How does a protein grip a surface that mixes acidic side chains, arginines and exposed hydrophobic groups, many of them on loops? That is the problem posed by this site on a MerR family transcriptional regulator from Actinomyces. Covering a charge costs it water, so our binder, a nanobody, has to offer polar partners as well as a matching shape. Nothing here has been assayed: the structures and all effects on binding are a model's predictions.

The target: MRIGDFAARAGLTARQVRHYTDTGLVPVIRLRNGYRDYDPADVERARRVHALIGVGLSCEQVRPLVGCLGSEETAVCPAARRALAARLAVVEERIESLRAIRRLLRDRLAATEPRRH

The starting nanobody: EVQLVESGGGLVQPGGSLRLSCAASGFTFTNYYDSWVRQAPGKGLEWVATIKSKGGKKDYVDSVKGRFTISRDNAKKSLYLQMNSLRAEDTAVYYCARRDVSEPVQIYRGQGTLVTVSS

The two are predicted to dock like this:
């Protein structure tokens, strides 16, 4: 299928699909003369690639996962689960840091509350 | 050495039928997609049909649905494309392709077989 139809099925823009193709994350059927066409079998793979990028994994982190993301099942492959778990741990640490900052800000605002007399 | 060899192309009248074959050898992976793709003279590549090795799920480009059937024979290590109700627009070189599900960027292709649909 053409890139536009493929992108629509994957819930992506053609620009996103092209980017993922050029960075080795989404496969494309290609002849020597530069023509390309997409196989619908890769639609779910493209969705999963996009989801991993969306939670903050880099292209370098996703590239070795591309093979296992092509599963017919909805189950997450073990390597993708490990990458997601590692990313979650980083996010949880950031949440705790932001909570500490929020406490400090609340304390400072309370200490600077205007007084009357 | 891995090989895919297409056969069964030829000249056929509009409305006729033709069966393409693809003999596969040398492959070690067992979870794969097999596809037919075609290139009409002076035009770009068009994906036609795919069959998964596990589960046998099939998919087709809209223009061939109801007319073409992709199938496999595991004992003969062969992929087939049954083409019925052929039209002039189906004239193309047809290639079979295989790729490992785990290495989907590497696509193995044959040399192609010419199908000409003409009066």
């Amino acid at each position: 299928m053409r890139i536009g139809d493929f992108a629509a099925r994957a819930g992506l823009t053609a620009r996103q699909v092209r980017h993922y193709t050029d960075t080795g994350l989404v496969p494309v059927i290609r002849l020597r003369n530069g023509y390309r066409d997409y196989d619908p079998a890769d639609v779910e793979r493209a969705r999963r690639v996009h989801a991993l990028i969306g939670v903050g994994l880099s292209c370098e982190q996703v590239r070795p996962l591309v093979g296992c993301l092509g599963s017919e099942e909805t189950a997450v492959c073990p390597a993708a689960r490990r990458a997601l778990a590692a990313r979650l741990a980083v996010v949880e640490e950031r949440i705790e840091s932001l909570r500490a900052i929020r406490r400090l800000l609340r304390d400072r605002l309370a200490a600077t509350e205007p007084r009357r007399h | 050495e891995v090989q895919l060899v297409e056969s069964g192309g030829g000249l056929v009248q509009p409305g006729g039928s033709l069966r393409l074959s693809c003999a596969a050898s040398g492959f070690t992976f067992t979870n794969y997609y097999d596809s037919w793709v075609r290139q009409a003279p002076g035009k770009g590549l068009e994906w036609v049909a795919t069959i998964k090795s596990k589960g046998g799920k099939k998919d087709y480009v809209d223009s061939v649905k109801g007319r073409f059937t992709i199938s496999r024979d595991n004992a003969k290590k062969s992929l087939y494309l049954q083409m019925n109700s052929l039209r002039a627009e189906d004239t193309a070189v047809y290639y079979c392709a295989r790729r490992d599900v785990s290495e989907p960027v590497q696509i193995y292709r044959g040399q192609g077989t010419l199908v000409t649909v003409s009066s």

Numbering is sequential along each chain, with no antibody scheme. We compare each mutant with the template, the best design so far.

## Mutant 1: S35R

We begin in CDR1 with S35R, replacing a serine that hydrogen-bonds to target D39. The calculation disfavors it. No reliable pose emerges, so we can only infer that arginine, despite its complementary charge, is too long.

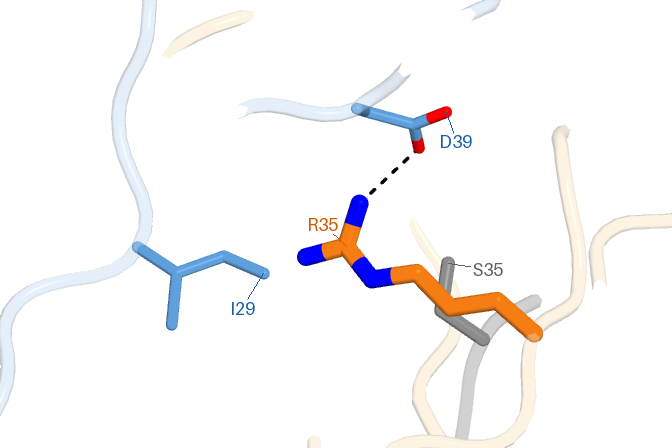
S35R beside target I29 and D39, with the old side chain gray, the new one orange and target residues blue. In every panel, a dashed line is a polar contact in that particular model; the text follows the consensus of the predictions, so the two can differ.

## Mutant 2: G55S

G55S changes a CDR2 glycine with no lasting target contact. The edit is expected to enhance affinity and joins the template. The serine hydrogen-bonds to target E72, a plausible source of the gain, while framework Y95 settles against target L31.

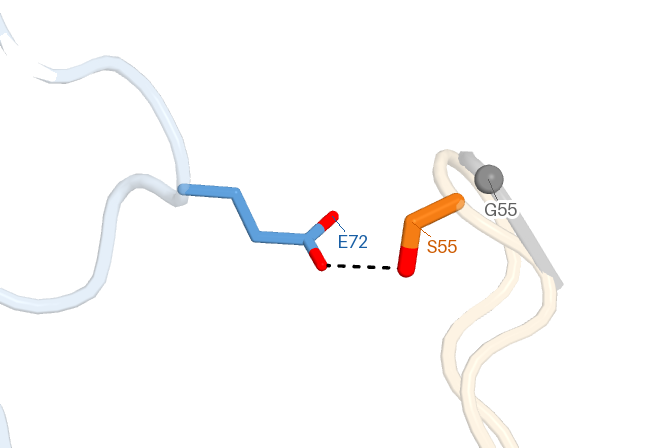
G55S with target E72.

## Mutant 3: I107E

In CDR3, I107E puts a charge where isoleucine rests on target I29. The calculation favors it, and we carry it forward. Glutamate only grazes I29. Binder Y33 now lies against target D39 and D42, and binder R99 trades its D39 salt bridge for a hydrogen bond to the target's V28 backbone. The Y95 contact goes, as does a backbone hydrogen bond from framework L45. This mixed exchange does not clearly explain the gain.

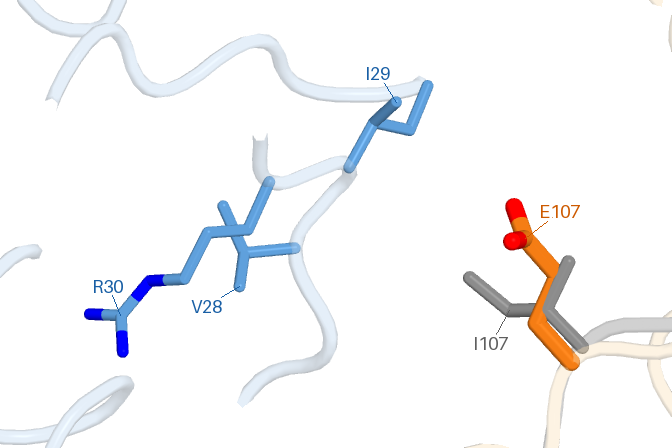
I107E with target V28, I29 and R30.

## Mutant 4: Y33R

Y33R replaces the CDR1 tyrosine that touches target D39, A41 and D42 and hydrogen-bonds to D42. Affinity is expected to fall sharply, so tyrosine stays. The mutant cannot be placed with confidence; perhaps a flexible cation is no substitute for a flat ring, even beside acids.

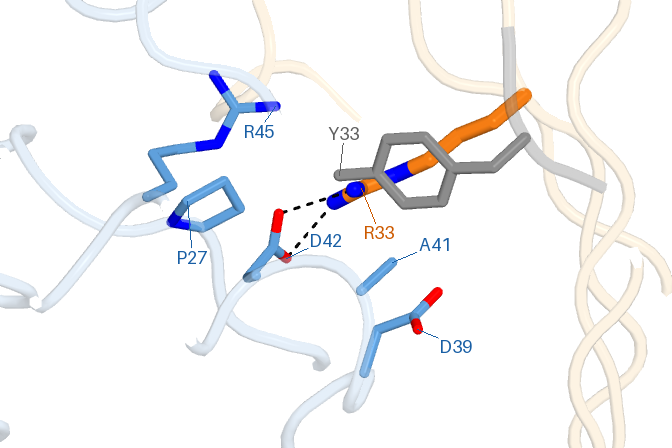
Y33R with target D39, A41, D42 and R45.

## Mutant 5: P104Y

P104Y alters the CDR3 proline nestled against target P27, R45 and V66. It is strongly disfavored by the calculation, and no dependable pose results. Proline restricts the backbone and may hold the loop in a shape that fits.

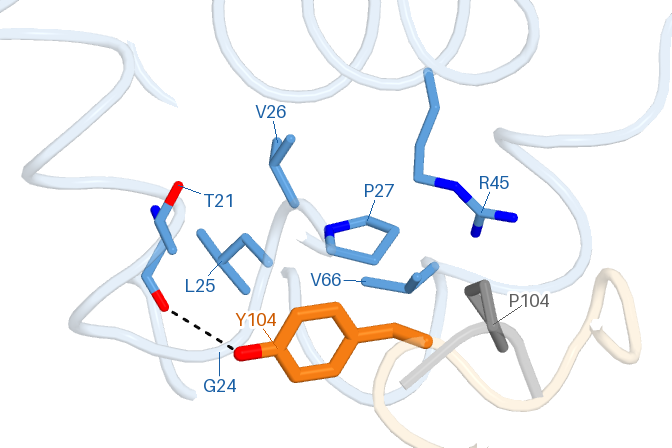
P104Y with target P27, R45, V66 and their neighbors.

## Mutant 6: S55V

S55V replaces our CDR2 serine, which now bonds to target E72 through both side chain and backbone. We get a large predicted reduction in affinity, with no clear binding geometry. A branched, nonpolar group may sit poorly beside the carboxylate or strain the loop.

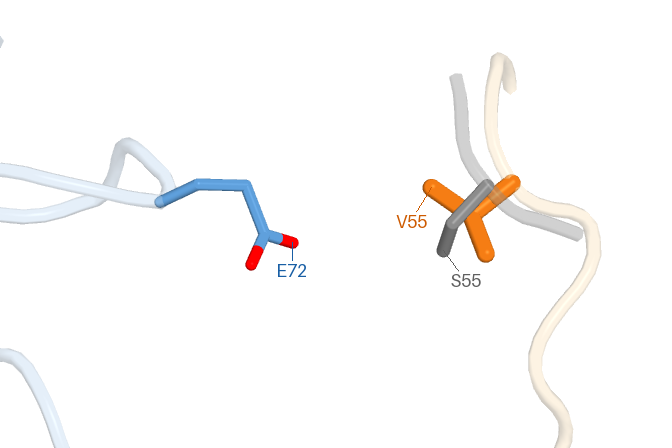
S55V with target E72.

## Mutant 7: V101I

V101I adds one carbon to a CDR3 valine that touches target G70 and makes a backbone hydrogen bond to target R45. The calculation disfavors it heavily. Without a trustworthy pose, we can only suspect that the fit is too close for extra bulk.

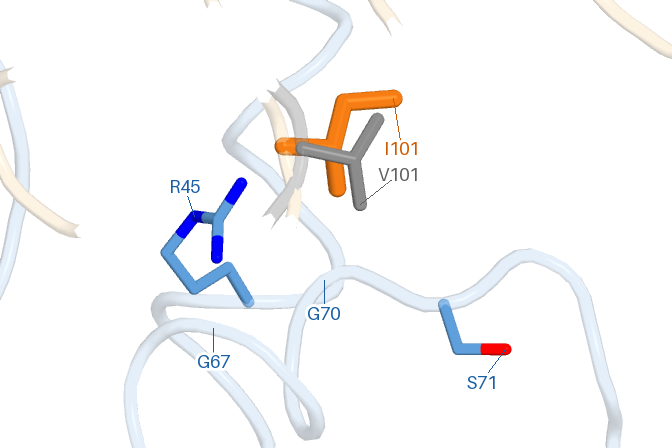
V101I laid onto the template's pose, with target R45, G67, G70 and S71.

## Mutant 8: P104Q

P104Q offers a polar amide where proline meets target P27, R45 and V66. It is expected to reduce affinity greatly, and the pose is uncertain. That side chains as different as glutamine and tyrosine both lose suggests that proline's compact, rigid ring matters.

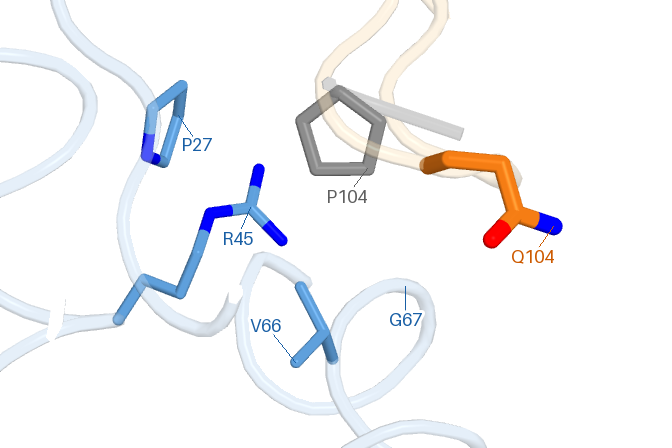
P104Q laid onto the template's pose, with target P27, R45, V66 and G67.

## Mutant 9: K52E

K52E reverses the charge of a CDR2 lysine lying against target A41 and E72. This mutant is strongly disfavored by the calculation. Glutamate scarcely reaches target A41 and S71. Binder Y33 shifts from target D39 and D42 to R45, while binder R99 bridges to those acids. Repulsion from E72 probably outweighs the new bonds.

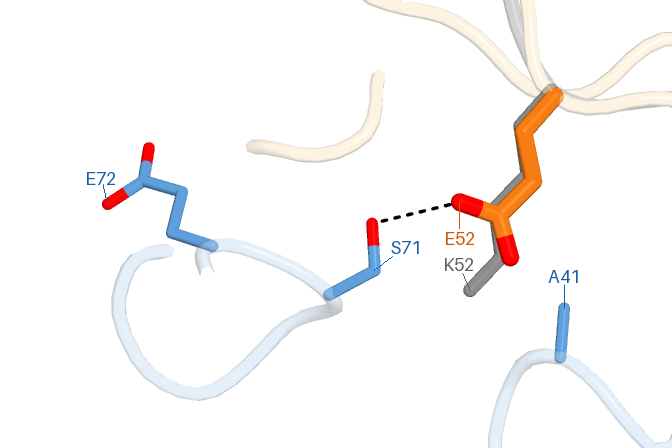
K52E with target A41, S71 and E72.

## Mutant 10: T50R

T50R replaces a CDR2 threonine that both touches and hydrogen-bonds to target D39. The expected loss of affinity is large, and no convincing complex appears. As at binder position 35, the space around D39 seems to suit a small hydroxyl better than a long cation.

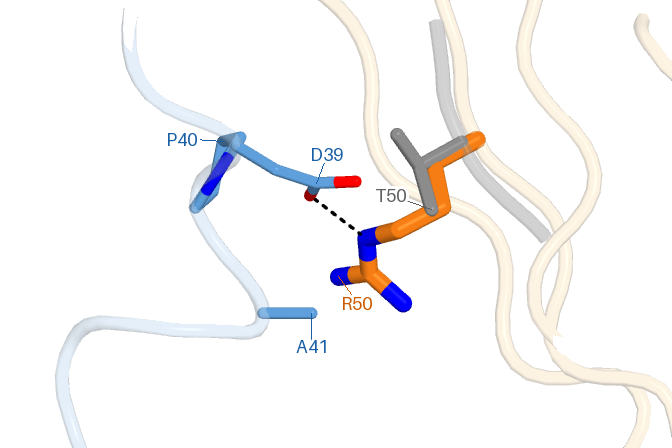
T50R with target D39, P40 and A41.

## Mutant 11: D59E

D59E lengthens a CDR2 aspartate that forms a salt bridge with target R9 and rests on target P40. The calculation disfavors it by a wide margin. The bridge survives but the P40 contact does not, which suggests that reach matters along with charge.

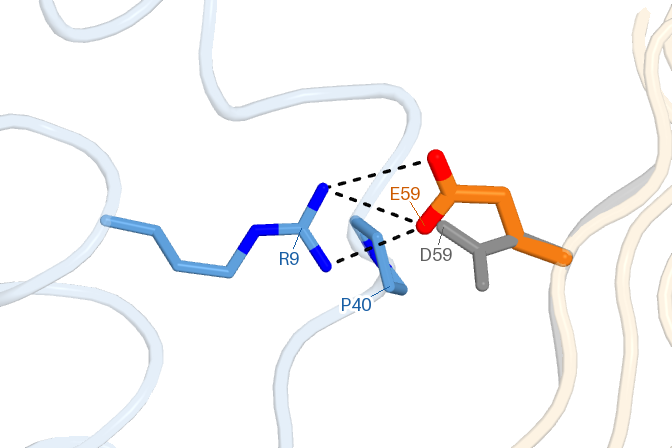
D59E with target R9 and P40.

## Mutant 12: S55K

S55K puts a positive charge in place of the serine bonded to target E72. It is expected to reduce affinity substantially. No pose is secure enough to interpret, though lysine may fail to replace the serine's short hydrogen bonds in this template.

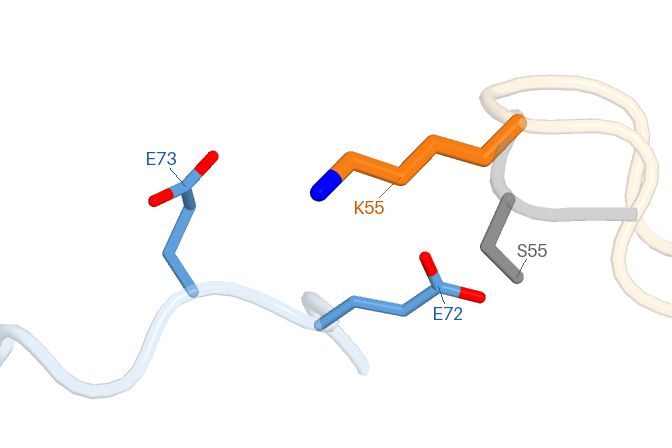
S55K with target E72 and E73.

## Mutant 13: Y33H

Y33H tries a smaller ring where tyrosine covers target D39, A41 and D42. The calculation strongly disfavors it and leaves the pose unresolved. Taken with Y33R, this suggests that the position needs tyrosine's larger ring, its hydroxyl, or both.

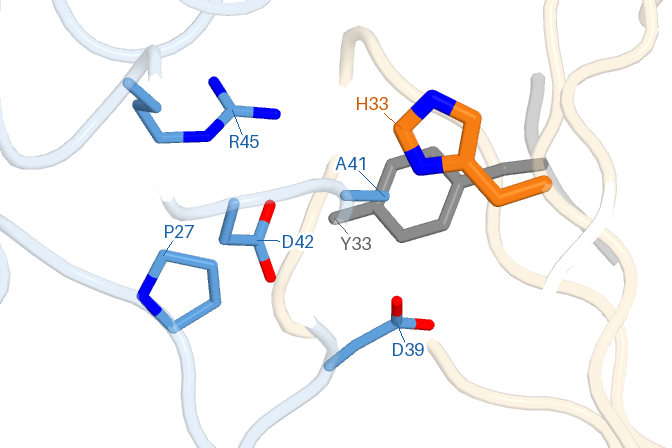
Y33H with target D39, A41, D42 and R45.

## Mutant 14: V105F

V105F enlarges a CDR3 valine that only brushes target G24. It is favored by the calculation and joins G55S and I107E in the template. The ring spreads over target G24, L25, V26, P27 and V66, probably burying nonpolar surface that valine cannot reach. Meanwhile, binder Y33 leaves target D39 and D42 to bond with the G70 backbone, and binder R99 forms salt bridges with those aspartates.

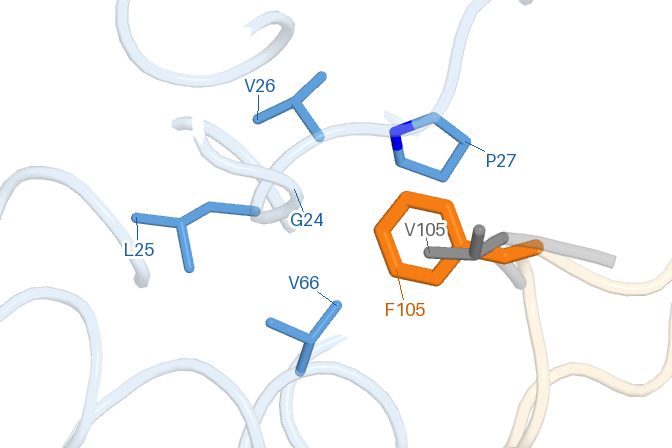
V105F with target G24, L25, V26, P27 and V66.

## Mutant 15: K52R

K52R keeps the charge of the lysine that meets target A41 and E72. Predicted affinity is essentially unchanged, and we keep lysine. Arginine retains only the E72 contact. Set beside K52E, this suggests that charge matters more here than exact shape.

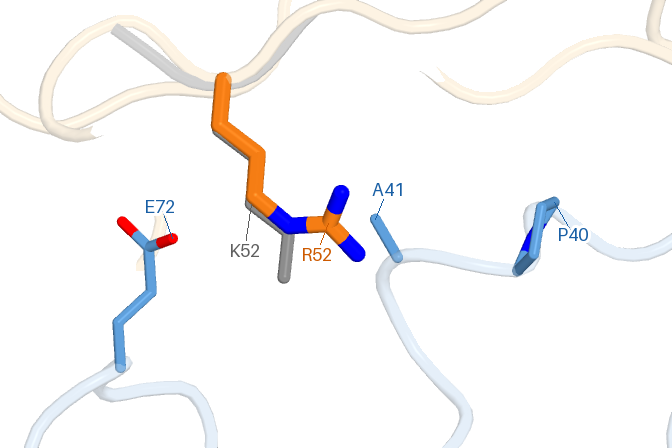
K52R with target P40, A41 and E72.

## Mutant 16: F105W

F105W expands the ring that covers target G24 through P27 and V66. It is expected to reduce affinity, so phenylalanine remains. Tryptophan keeps only P27 and V66. The framework contacts shift too: binder V37 and E46 engage target R30 and R32, while binder L45 and W47 lose packing against I29 and D39, respectively. The larger ring may nudge the whole nanobody out of its best fit.

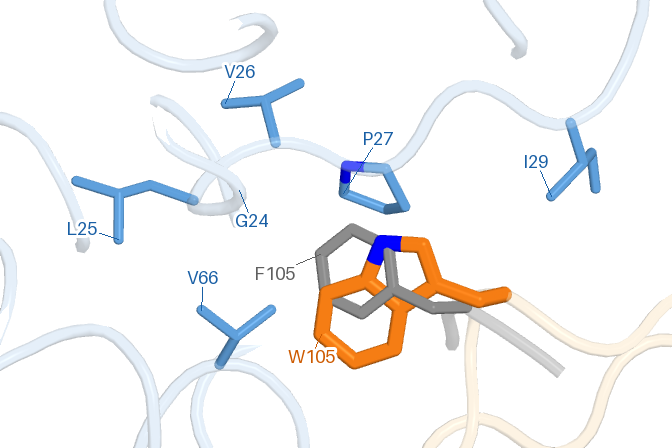
F105W with target G24 through P27, I29 and V66.

## Mutant 17: S55R

S55R brings arginine to the position where serine hydrogen-bonds to target E72. The calculation is about neutral, and serine stays. Arginine hardly meets E72, but binder K52 now forms a salt bridge with it, while binder K54 loses its bridge to target E73. Binder Y33 returns from target G70 to D39 and D42. These changes may cancel. The contacts do not explain why lysine fares so much worse, and those edits are made on different templates.

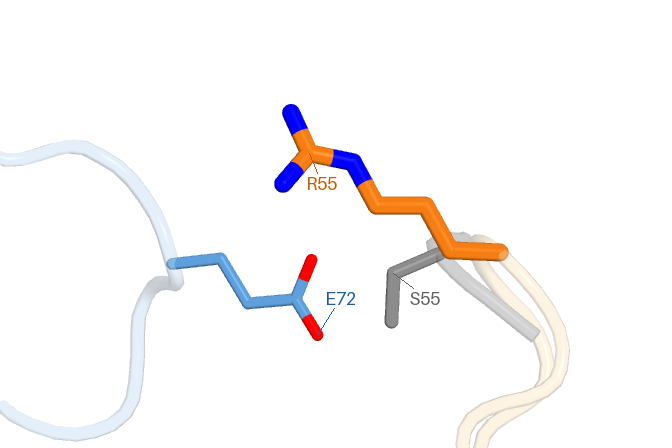
S55R with target E72.

## The resulting design

The best design carries G55S, I107E and V105F. The calculation strongly favors it over the start, with moderate confidence in the predicted interface.

Its sequence: EVQLVESGGGLVQPGGSLRLSCAASGFTFTNYYDSWVRQAPGKGLEWVATIKSKSGKKDYVDSVKGRFTISRDNAKKSLYLQMNSLRAEDTAVYYCARRDVSEPFQEYRGQGTLVTVSS

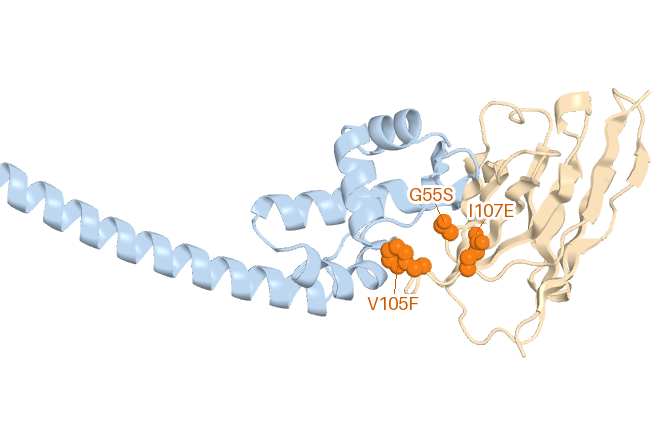
The whole final complex, with the target pale blue, the binder pale orange and side chains that differ from the start as orange spheres.

So what does this target want? Around its D39 and D42, the predictions favor small hydroxyls at binder S35 and T50, with R99 supplying positive charge and Y33 alongside. Near target E72, they favor a cation at binder position 52 and serine at 55, where arginine is also tolerated. Target R9 and P40 suit the short acid of binder D59.

On the nonpolar side, framework L45 and W47 cover target I29 and its surroundings, although neither is varied here. In CDR3, the predictions favor compact V101, rigid P104 and phenylalanine at 105, and they prefer glutamate to isoleucine at 107.

They argue against arginine at binder positions 33, 35 or 50, an acid at 52, valine or lysine at 55, and extra bulk at 59, 101 or 104. Added size is favored where it covers unused surface, as at 105, and even there tryptophan appears to go too far.